# Side-chain swaps at a nanobody interface with ZNRF1

The target is ZNRF1, a RING-type E3 ubiquitin ligase, here from a protostome and possibly only one domain of the full protein. The binder is a 119-residue nanobody.

Target sequence: MAGVRWRVADRAGSYLCNGLKCPICSKLVLPDDIECHLVMCLTRPRISYNEDVLTEDKGECVICFEDLQQGDTIARLPCLCVYHKPCIDQWFDVNRSCPEHPID

Starting nanobody: QVQLVESGGGLVQAGGTLKLSCAASGSDDPPFSMAWYRQAPGKQRELVASILSGGTTGYADSVKGRFTISKDNAENTLYLRMNSLKPEDTAVYYCKAGAPVHHLLVHYWGQGTQVTVSS

The site spans a target loop carrying Val62, Ile63 and Cys64, a strand with Phe65 and Glu66, a helix with Gln90 and Trp91, and a loop around Pro99. Both chains are numbered sequentially, without an antibody numbering scheme.

However reasonable they look, all structures and binding effects here are computed, not measured. Each design makes one or more swaps in the nanobody and is compared with the incumbent, the best design up to that point.

## The surface around Ile63 and Trp91

Design 1 combines Phe32Tyr, Leu52Gln and Leu105Asn and is predicted to bind worse than the starting nanobody. All three original side chains rest on target Ile63. Phe32 in CDR1 also meets target Gln90 and Trp91, Leu52 in CDR2 meets Cys64, and Leu105 in CDR3 meets Val62, Trp91 and Pro99. The variant cannot be placed reliably. Adding polar groups to this largely nonpolar surface may be costly, though no single swap can be blamed.

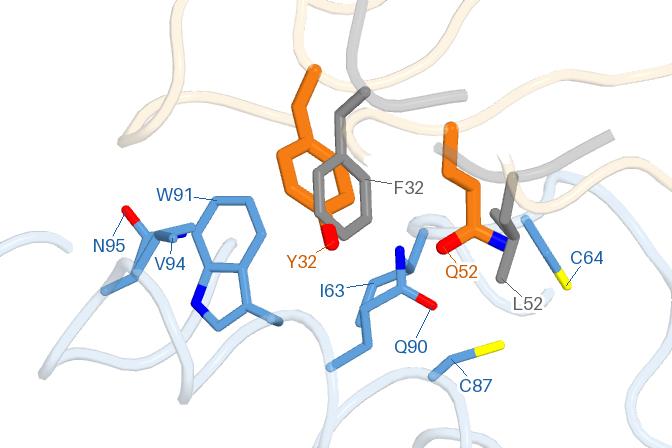
Phe32Tyr and Leu52Gln near target Ile63, Cys64, Gln90 and Trp91, with old side chains in gray, new ones in orange and target residues in blue. Here and below, any dashes link polar atoms that lie close in one sampled model; only those that persist from model to model count as bonds in the text.

Design 2 makes Leu105Val alone, which is expected to hurt greatly. Leu105 lies among target Val62, Ile63, Trp91 and Pro99, and its backbone hydrogen-bonds to that of Pro99. With valine, no dependable binding geometry emerges. It is still hydrophobic but one carbon smaller, so it probably fills the space poorly.

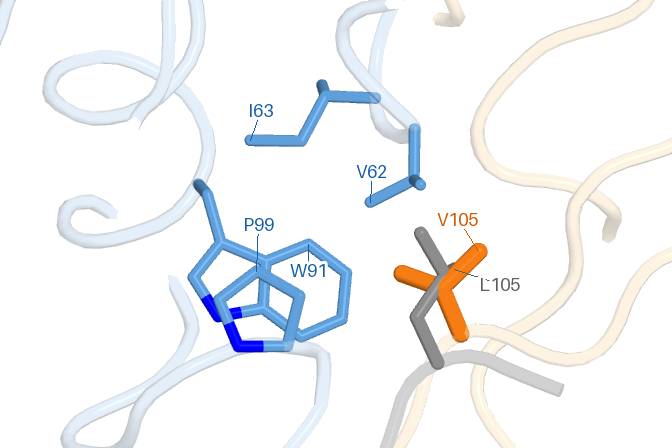
Leu105Val with target Val62, Ile63, Trp91 and Pro99.

## The Phe65 and Glu66 strand

In design 3, Ala35Tyr leaves predicted binding about the same. Ala35 in CDR1 touches only target Phe65, whereas tyrosine adds Cys64 and a hydrogen bond to the Ile63 backbone. However, binder Ser33 loses its contacts with Ile63 and Phe65, and binder Ser50 loses its bond to Glu66. Gains and losses appear to cancel, and the starting nanobody remains the incumbent.

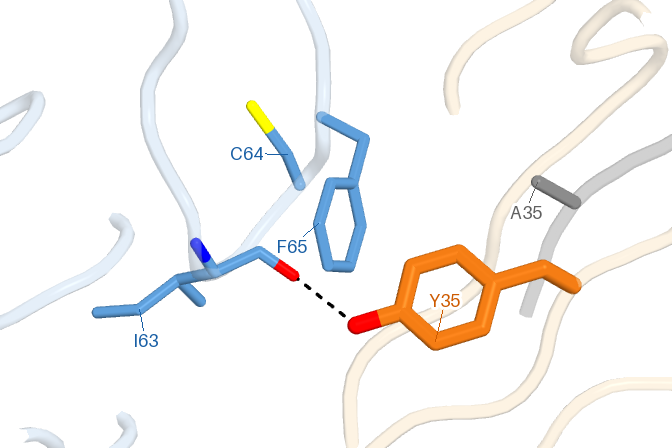
Ala35Tyr beside target Ile63, Cys64 and Phe65.

Design 4 pairs Ala35Gly with Ser50Asn and is predicted to bind better. Glycine only grazes target Phe65, but the binder's framework residue Tyr37 now leans on that ring, perhaps because removing the methyl group makes room. In CDR2, Asn50 gives up serine's hydrogen bond to the target Cys64 backbone, keeps a bond to Glu66 and also lies against it. The credit cannot be divided here, and both swaps enter the incumbent.

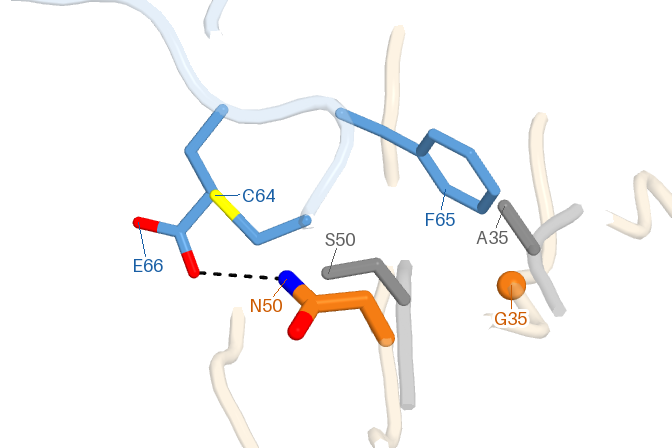
Ser50Asn and Ala35Gly with target Cys64, Phe65 and Glu66.

## The charged residues Lys21 and Glu60

Asp28Gly, in design 5, is expected to make little difference. Asp28 in CDR1 forms a salt bridge with target Lys21, while glycine merely brushes target Trp6. The bridge apparently contributes little, as is common for ion pairs exposed to water. The swap is not kept.

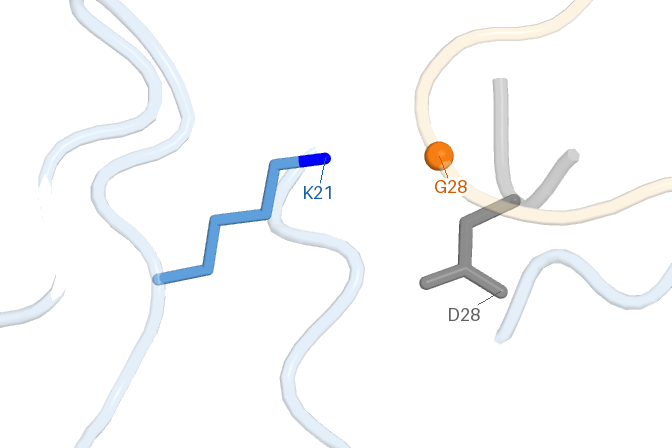
Asp28Gly near target Lys21, with the old binder superimposed on the new pose.

With Gly58Arg and Lys96Val, design 6 is predicted to bind far worse. Gly58 in CDR2 sits at the edge of target Glu66, while Lys96 in CDR3 pairs with target Glu60 and lies along Phe65. The variant's placement is uncertain. Valine has neither lysine's charge nor its reach, and arginine may crowd the space left by glycine, so either could be responsible.

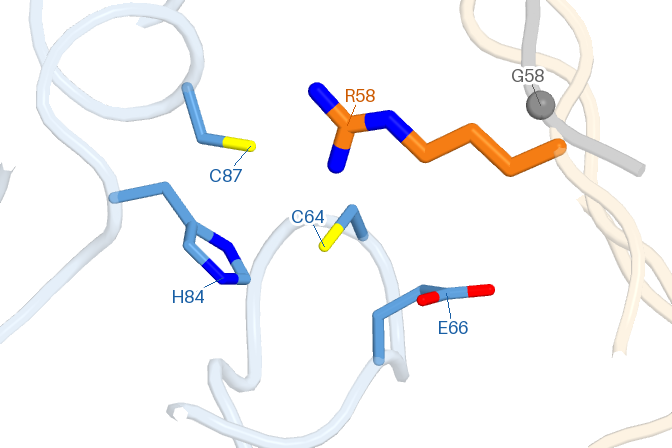
Gly58Arg near target Cys64, Glu66, His84 and Cys87.

## The Trp91 helix and neighboring contacts

Design 7 carries Phe32Tyr and Leu105Thr, a pair expected to hurt substantially. In the incumbent, Phe32 covers target Ile63, Gln90, Trp91 and Val94, and Leu105 sits between Val62, Ile63, Trp91 and Pro99. No reliable complex is obtained. Threonine is as short as valine and more polar, so it could account for the loss, leaving the effect of tyrosine unresolved.

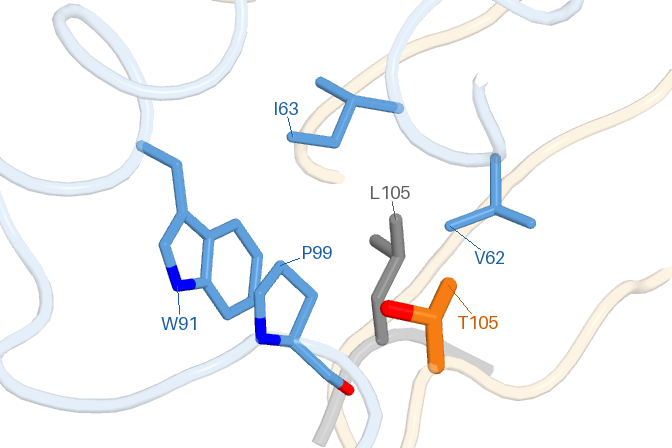
Leu105Thr with target Val62, Ile63, Trp91 and Pro99, the variant overlaid on the earlier design's pose.

Design 8 introduces Pro100Ile, which is expected to help. Both the old and new CDR3 side chains rest on target Trp91, and binder Asn50 loses its packing against Glu66, so the contacts do not explain the gain. Isoleucine may cover the indole ring better or free the loop from proline's backbone constraint. This design becomes the incumbent.

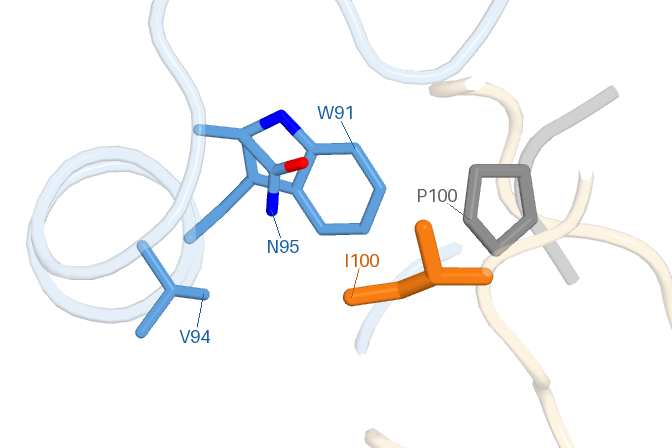
Pro100Ile near target Trp91, Val94 and Asn95.

Design 9, with Asn50Ser, Gly58Thr and Ala99Glu, is predicted to bind worse. Position 50 trades its hydrogen bond to target Glu66 for one to the Cys64 backbone, and Thr58 only skims those two residues. Binder position 99 in CDR3 makes no lasting contact before or after, while binder Leu104 loses target Pro102. Leaving Glu66 without that partner is one possible cause.

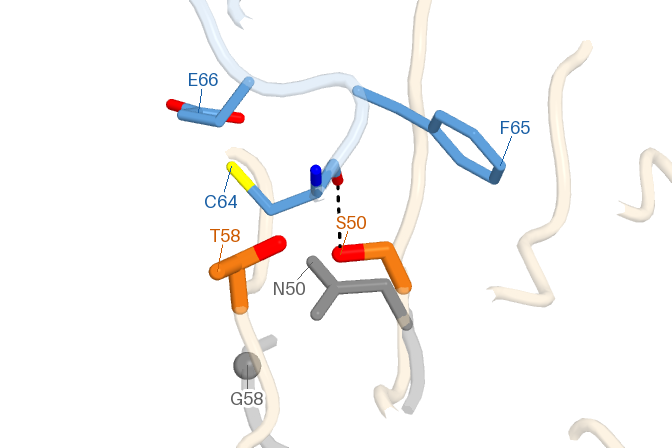
Asn50Ser and Gly58Thr with target Cys64, Phe65 and Glu66.

Asn50Met, Ile100Gln and His103Met together make design 10, for which much worse binding is predicted. In the incumbent, Asn50 hydrogen-bonds to target Glu66, Ile100 rests on Trp91, and His103 in CDR3 bonds to the target Ile24 backbone. The variant has no trustworthy pose. Methionine is a poor replacement for either hydrogen-bonding group, and glutamine brings an amide to a nonpolar contact, so all three swaps may contribute.

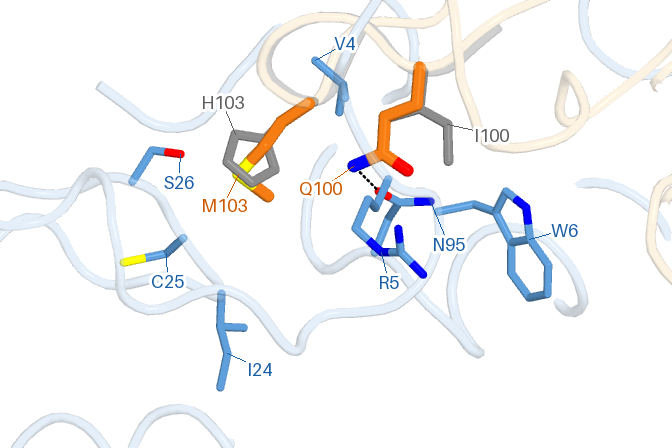
His103Met and Ile100Gln near target Trp6, Ile24, Cys25 and Asn95.

## The Ile63 backbone and the interface rim

On its own, Ser33Arg in design 11 is expected to hurt badly. Ser33 in CDR1 hydrogen-bonds to the target Ile63 backbone and tucks against Phe65. The arginine variant cannot be positioned with confidence. Although target Glu60 and Glu66 are nearby, a long charged side chain probably cannot fit where serine approaches the backbone so closely.

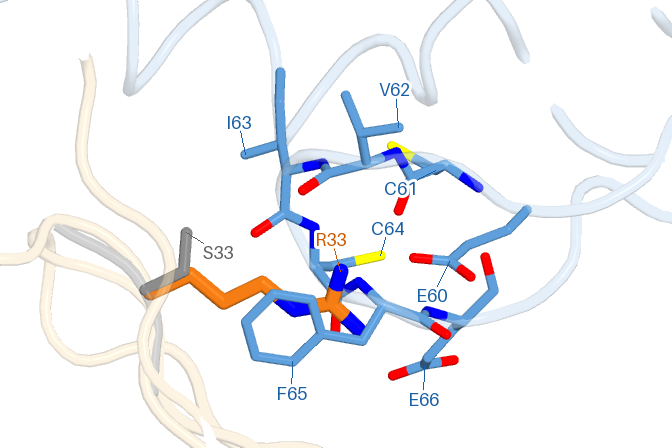
Ser33Arg beside target Glu60 through Glu66, with the variant overlaid on the earlier design's pose.

Design 12 combines Ser33Gly, Gly55Glu and Leu105Trp and is predicted to bind far worse, with no well-defined complex. Glycine removes the hydroxyl that suits the target Ile63 backbone, and tryptophan may overfill leucine's space among target Val62, Ile63 and Trp91. Gly55 in CDR2 has no persistent contact to lose. The individual effects cannot be separated.

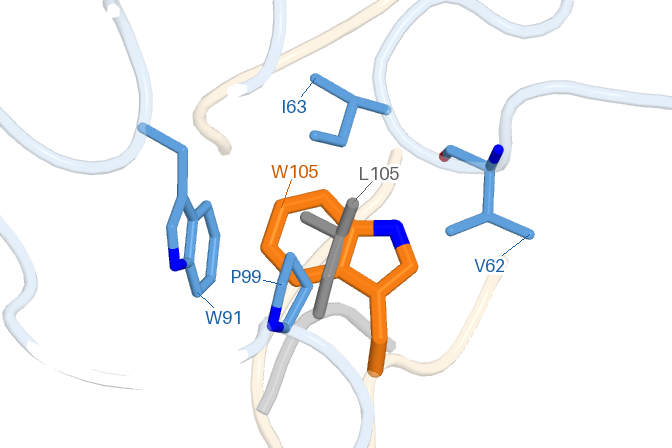
Leu105Trp with target Val62, Ile63, Trp91 and Pro99, the variant superimposed on the earlier design's pose.

For design 13, Asp29Ser, the prediction is essentially unchanged binding. Neither residue at this CDR1 position holds a steady contact with the target, which fits the indifference to losing a charge. The incumbent keeps aspartate.

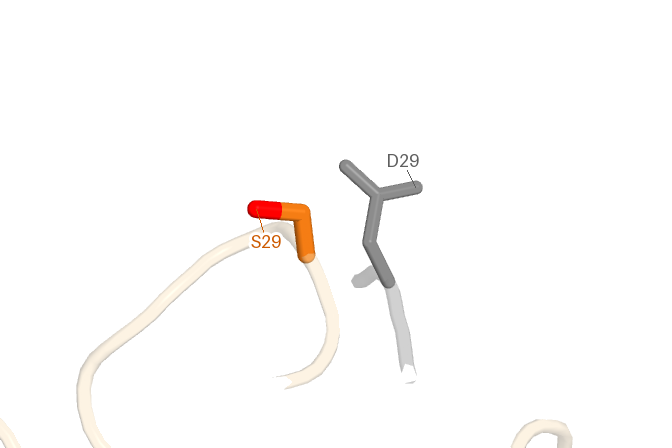
Asp29Ser, with no target residue close enough to be drawn.

Design 14 makes Gly54Thr, which is expected neither to help nor to hurt appreciably. Gly54 in CDR2 hardly reaches target Gln90, whereas threonine lies against it and forms a hydrogen bond. Binder Leu52 loses its own contact with Gln90, so one interaction seems to replace another. The swap is not adopted.

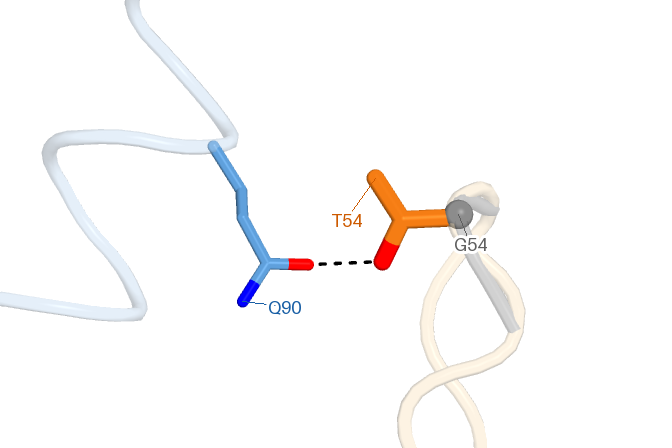
Gly54Thr beside target Gln90, with the old binder overlaid on the new pose.

## The nonpolar center and its polar borders

Design 15 applies Gly35Ala, Asn50Ser and Gly58Thr and is predicted to bind worse. Ala35 regains target Phe65 while binder Tyr37 loses it, reversing the change seen in design 4. Ser50 bonds to the target Cys64 backbone instead of Glu66, and binder Leu104 loses target Pro102. Thr58 now touches and hydrogen-bonds to Glu66, so simply giving that glutamate a partner seems insufficient. Designs 9 and 15 share Ser50 and Thr58, which casts suspicion on the pair without singling out either.

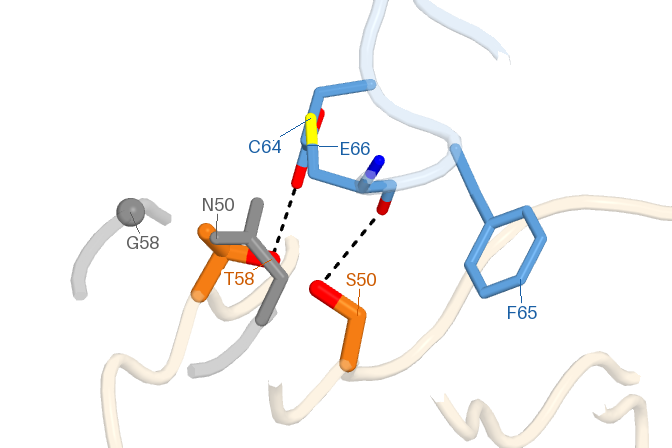
Asn50Ser and Gly58Thr near target Cys64, Phe65 and Glu66.

The combination of Asp29Ser, Lys96Arg and Leu105Ile in design 16 is expected to help. Ser29 now hydrogen-bonds to target Lys21, where aspartate has no steady partner. Arg96 preserves lysine's salt bridge to target Glu60 and its contact with Phe65. Ile105 retains target Val62, Trp91 and the backbone bond to Pro99, and its packing shifts from Ile63 to Pro99.

Isoleucine branches like valine but matches leucine in size, suggesting that valine's problem is lost volume. Asp29Ser alone is neutral in design 13, which points toward the CDR3 swaps or a joint effect. All three pass into the incumbent.

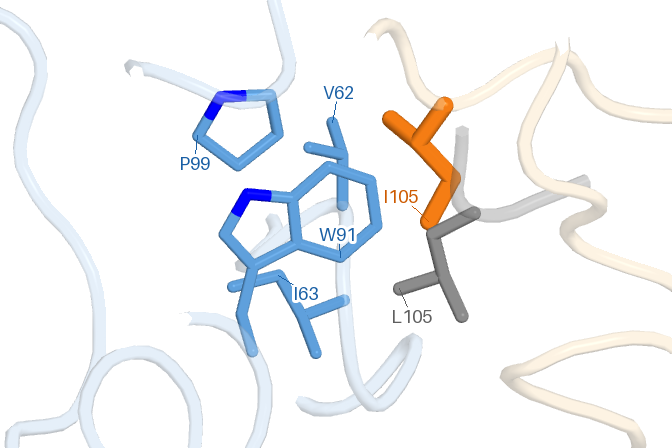
Leu105Ile with target Val62, Ile63, Trp91 and Pro99.

Design 17, carrying Gly35Asp, Gly54Arg and Ala97Pro, is predicted to bind much worse. Binder Gly35 and CDR3 Ala97 lightly touch target Phe65, and Gly54 lightly touches Gln90. The variant's binding geometry is unresolved. Aspartate may bury a charge beside the aromatic ring, proline may distort the base of CDR3, and arginine adds bulk near the helix, but none is tested alone.

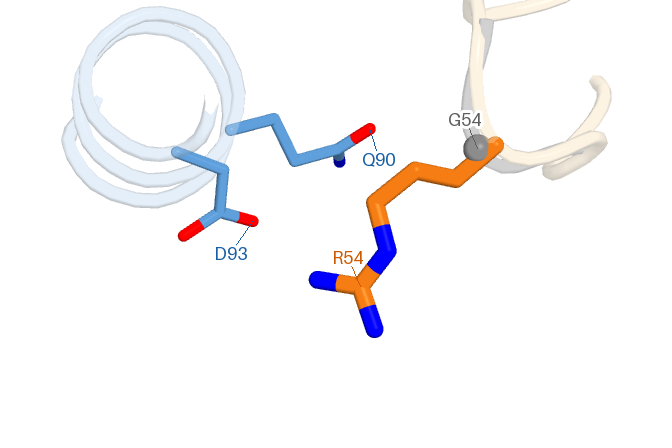
Gly54Arg near target Gln90 and Asp93, with the variant overlaid on the earlier design's pose.

## The complex as a whole

Design 16 is the best overall, differing from the start by Asp29Ser, Ala35Gly, Ser50Asn, Lys96Arg, Pro100Ile and Leu105Ile. It is predicted to bind far better than the starting nanobody, although confidence in its modelled interface is only moderate.

Final nanobody: QVQLVESGGGLVQAGGTLKLSCAASGSDSPPFSMGWYRQAPGKQRELVANILSGGTTGYADSVKGRFTISKDNAENTLYLRMNSLKPEDTAVYYCRAGAIVHHLIVHYWGQGTQVTVSS

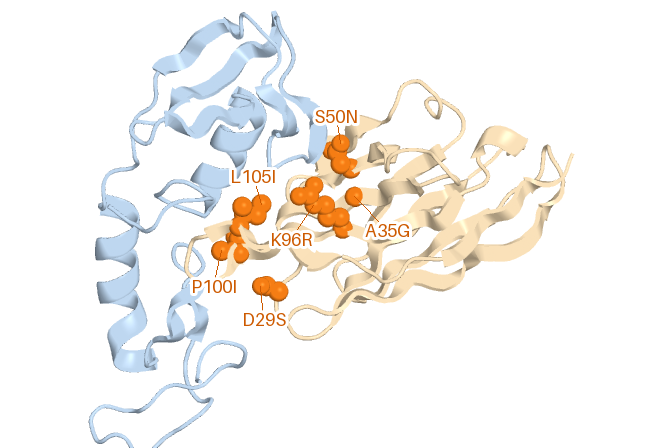
The whole final complex, with the target in pale blue, the binder in pale orange and side chains that differ from the start as orange spheres.

## What the target favors

The predictions favor well-fitted hydrophobic side chains over target Val62, Ile63, Trp91 and Pro99. Binder position 105 does best with a residue the size of leucine or isoleucine, and isoleucine is preferred to proline at 100. Phe32 and Leu52 complete this surface, though neither is varied alone.

Around target Phe65 and Glu66, the favored arrangement is a small hydrogen-bonding serine at binder position 33, glycine at 35 with Tyr37 on the ring, and asparagine at 50. A long, positively charged residue at 96 reaches both target Glu60 and Phe65. Binder His107, unchanged throughout, bonds to the target Val62 backbone and also meets Phe65.

The predictions argue most directly against shortening binder position 105 or placing arginine at 33. Polar or oversized residues at 105, loss of the charge at 96, and aspartate at 35 are also suspect, but appear only in combinations. Single swaps at rim positions 28, 29 and 54 barely alter predicted binding, and new contacts offer little when they displace existing ones.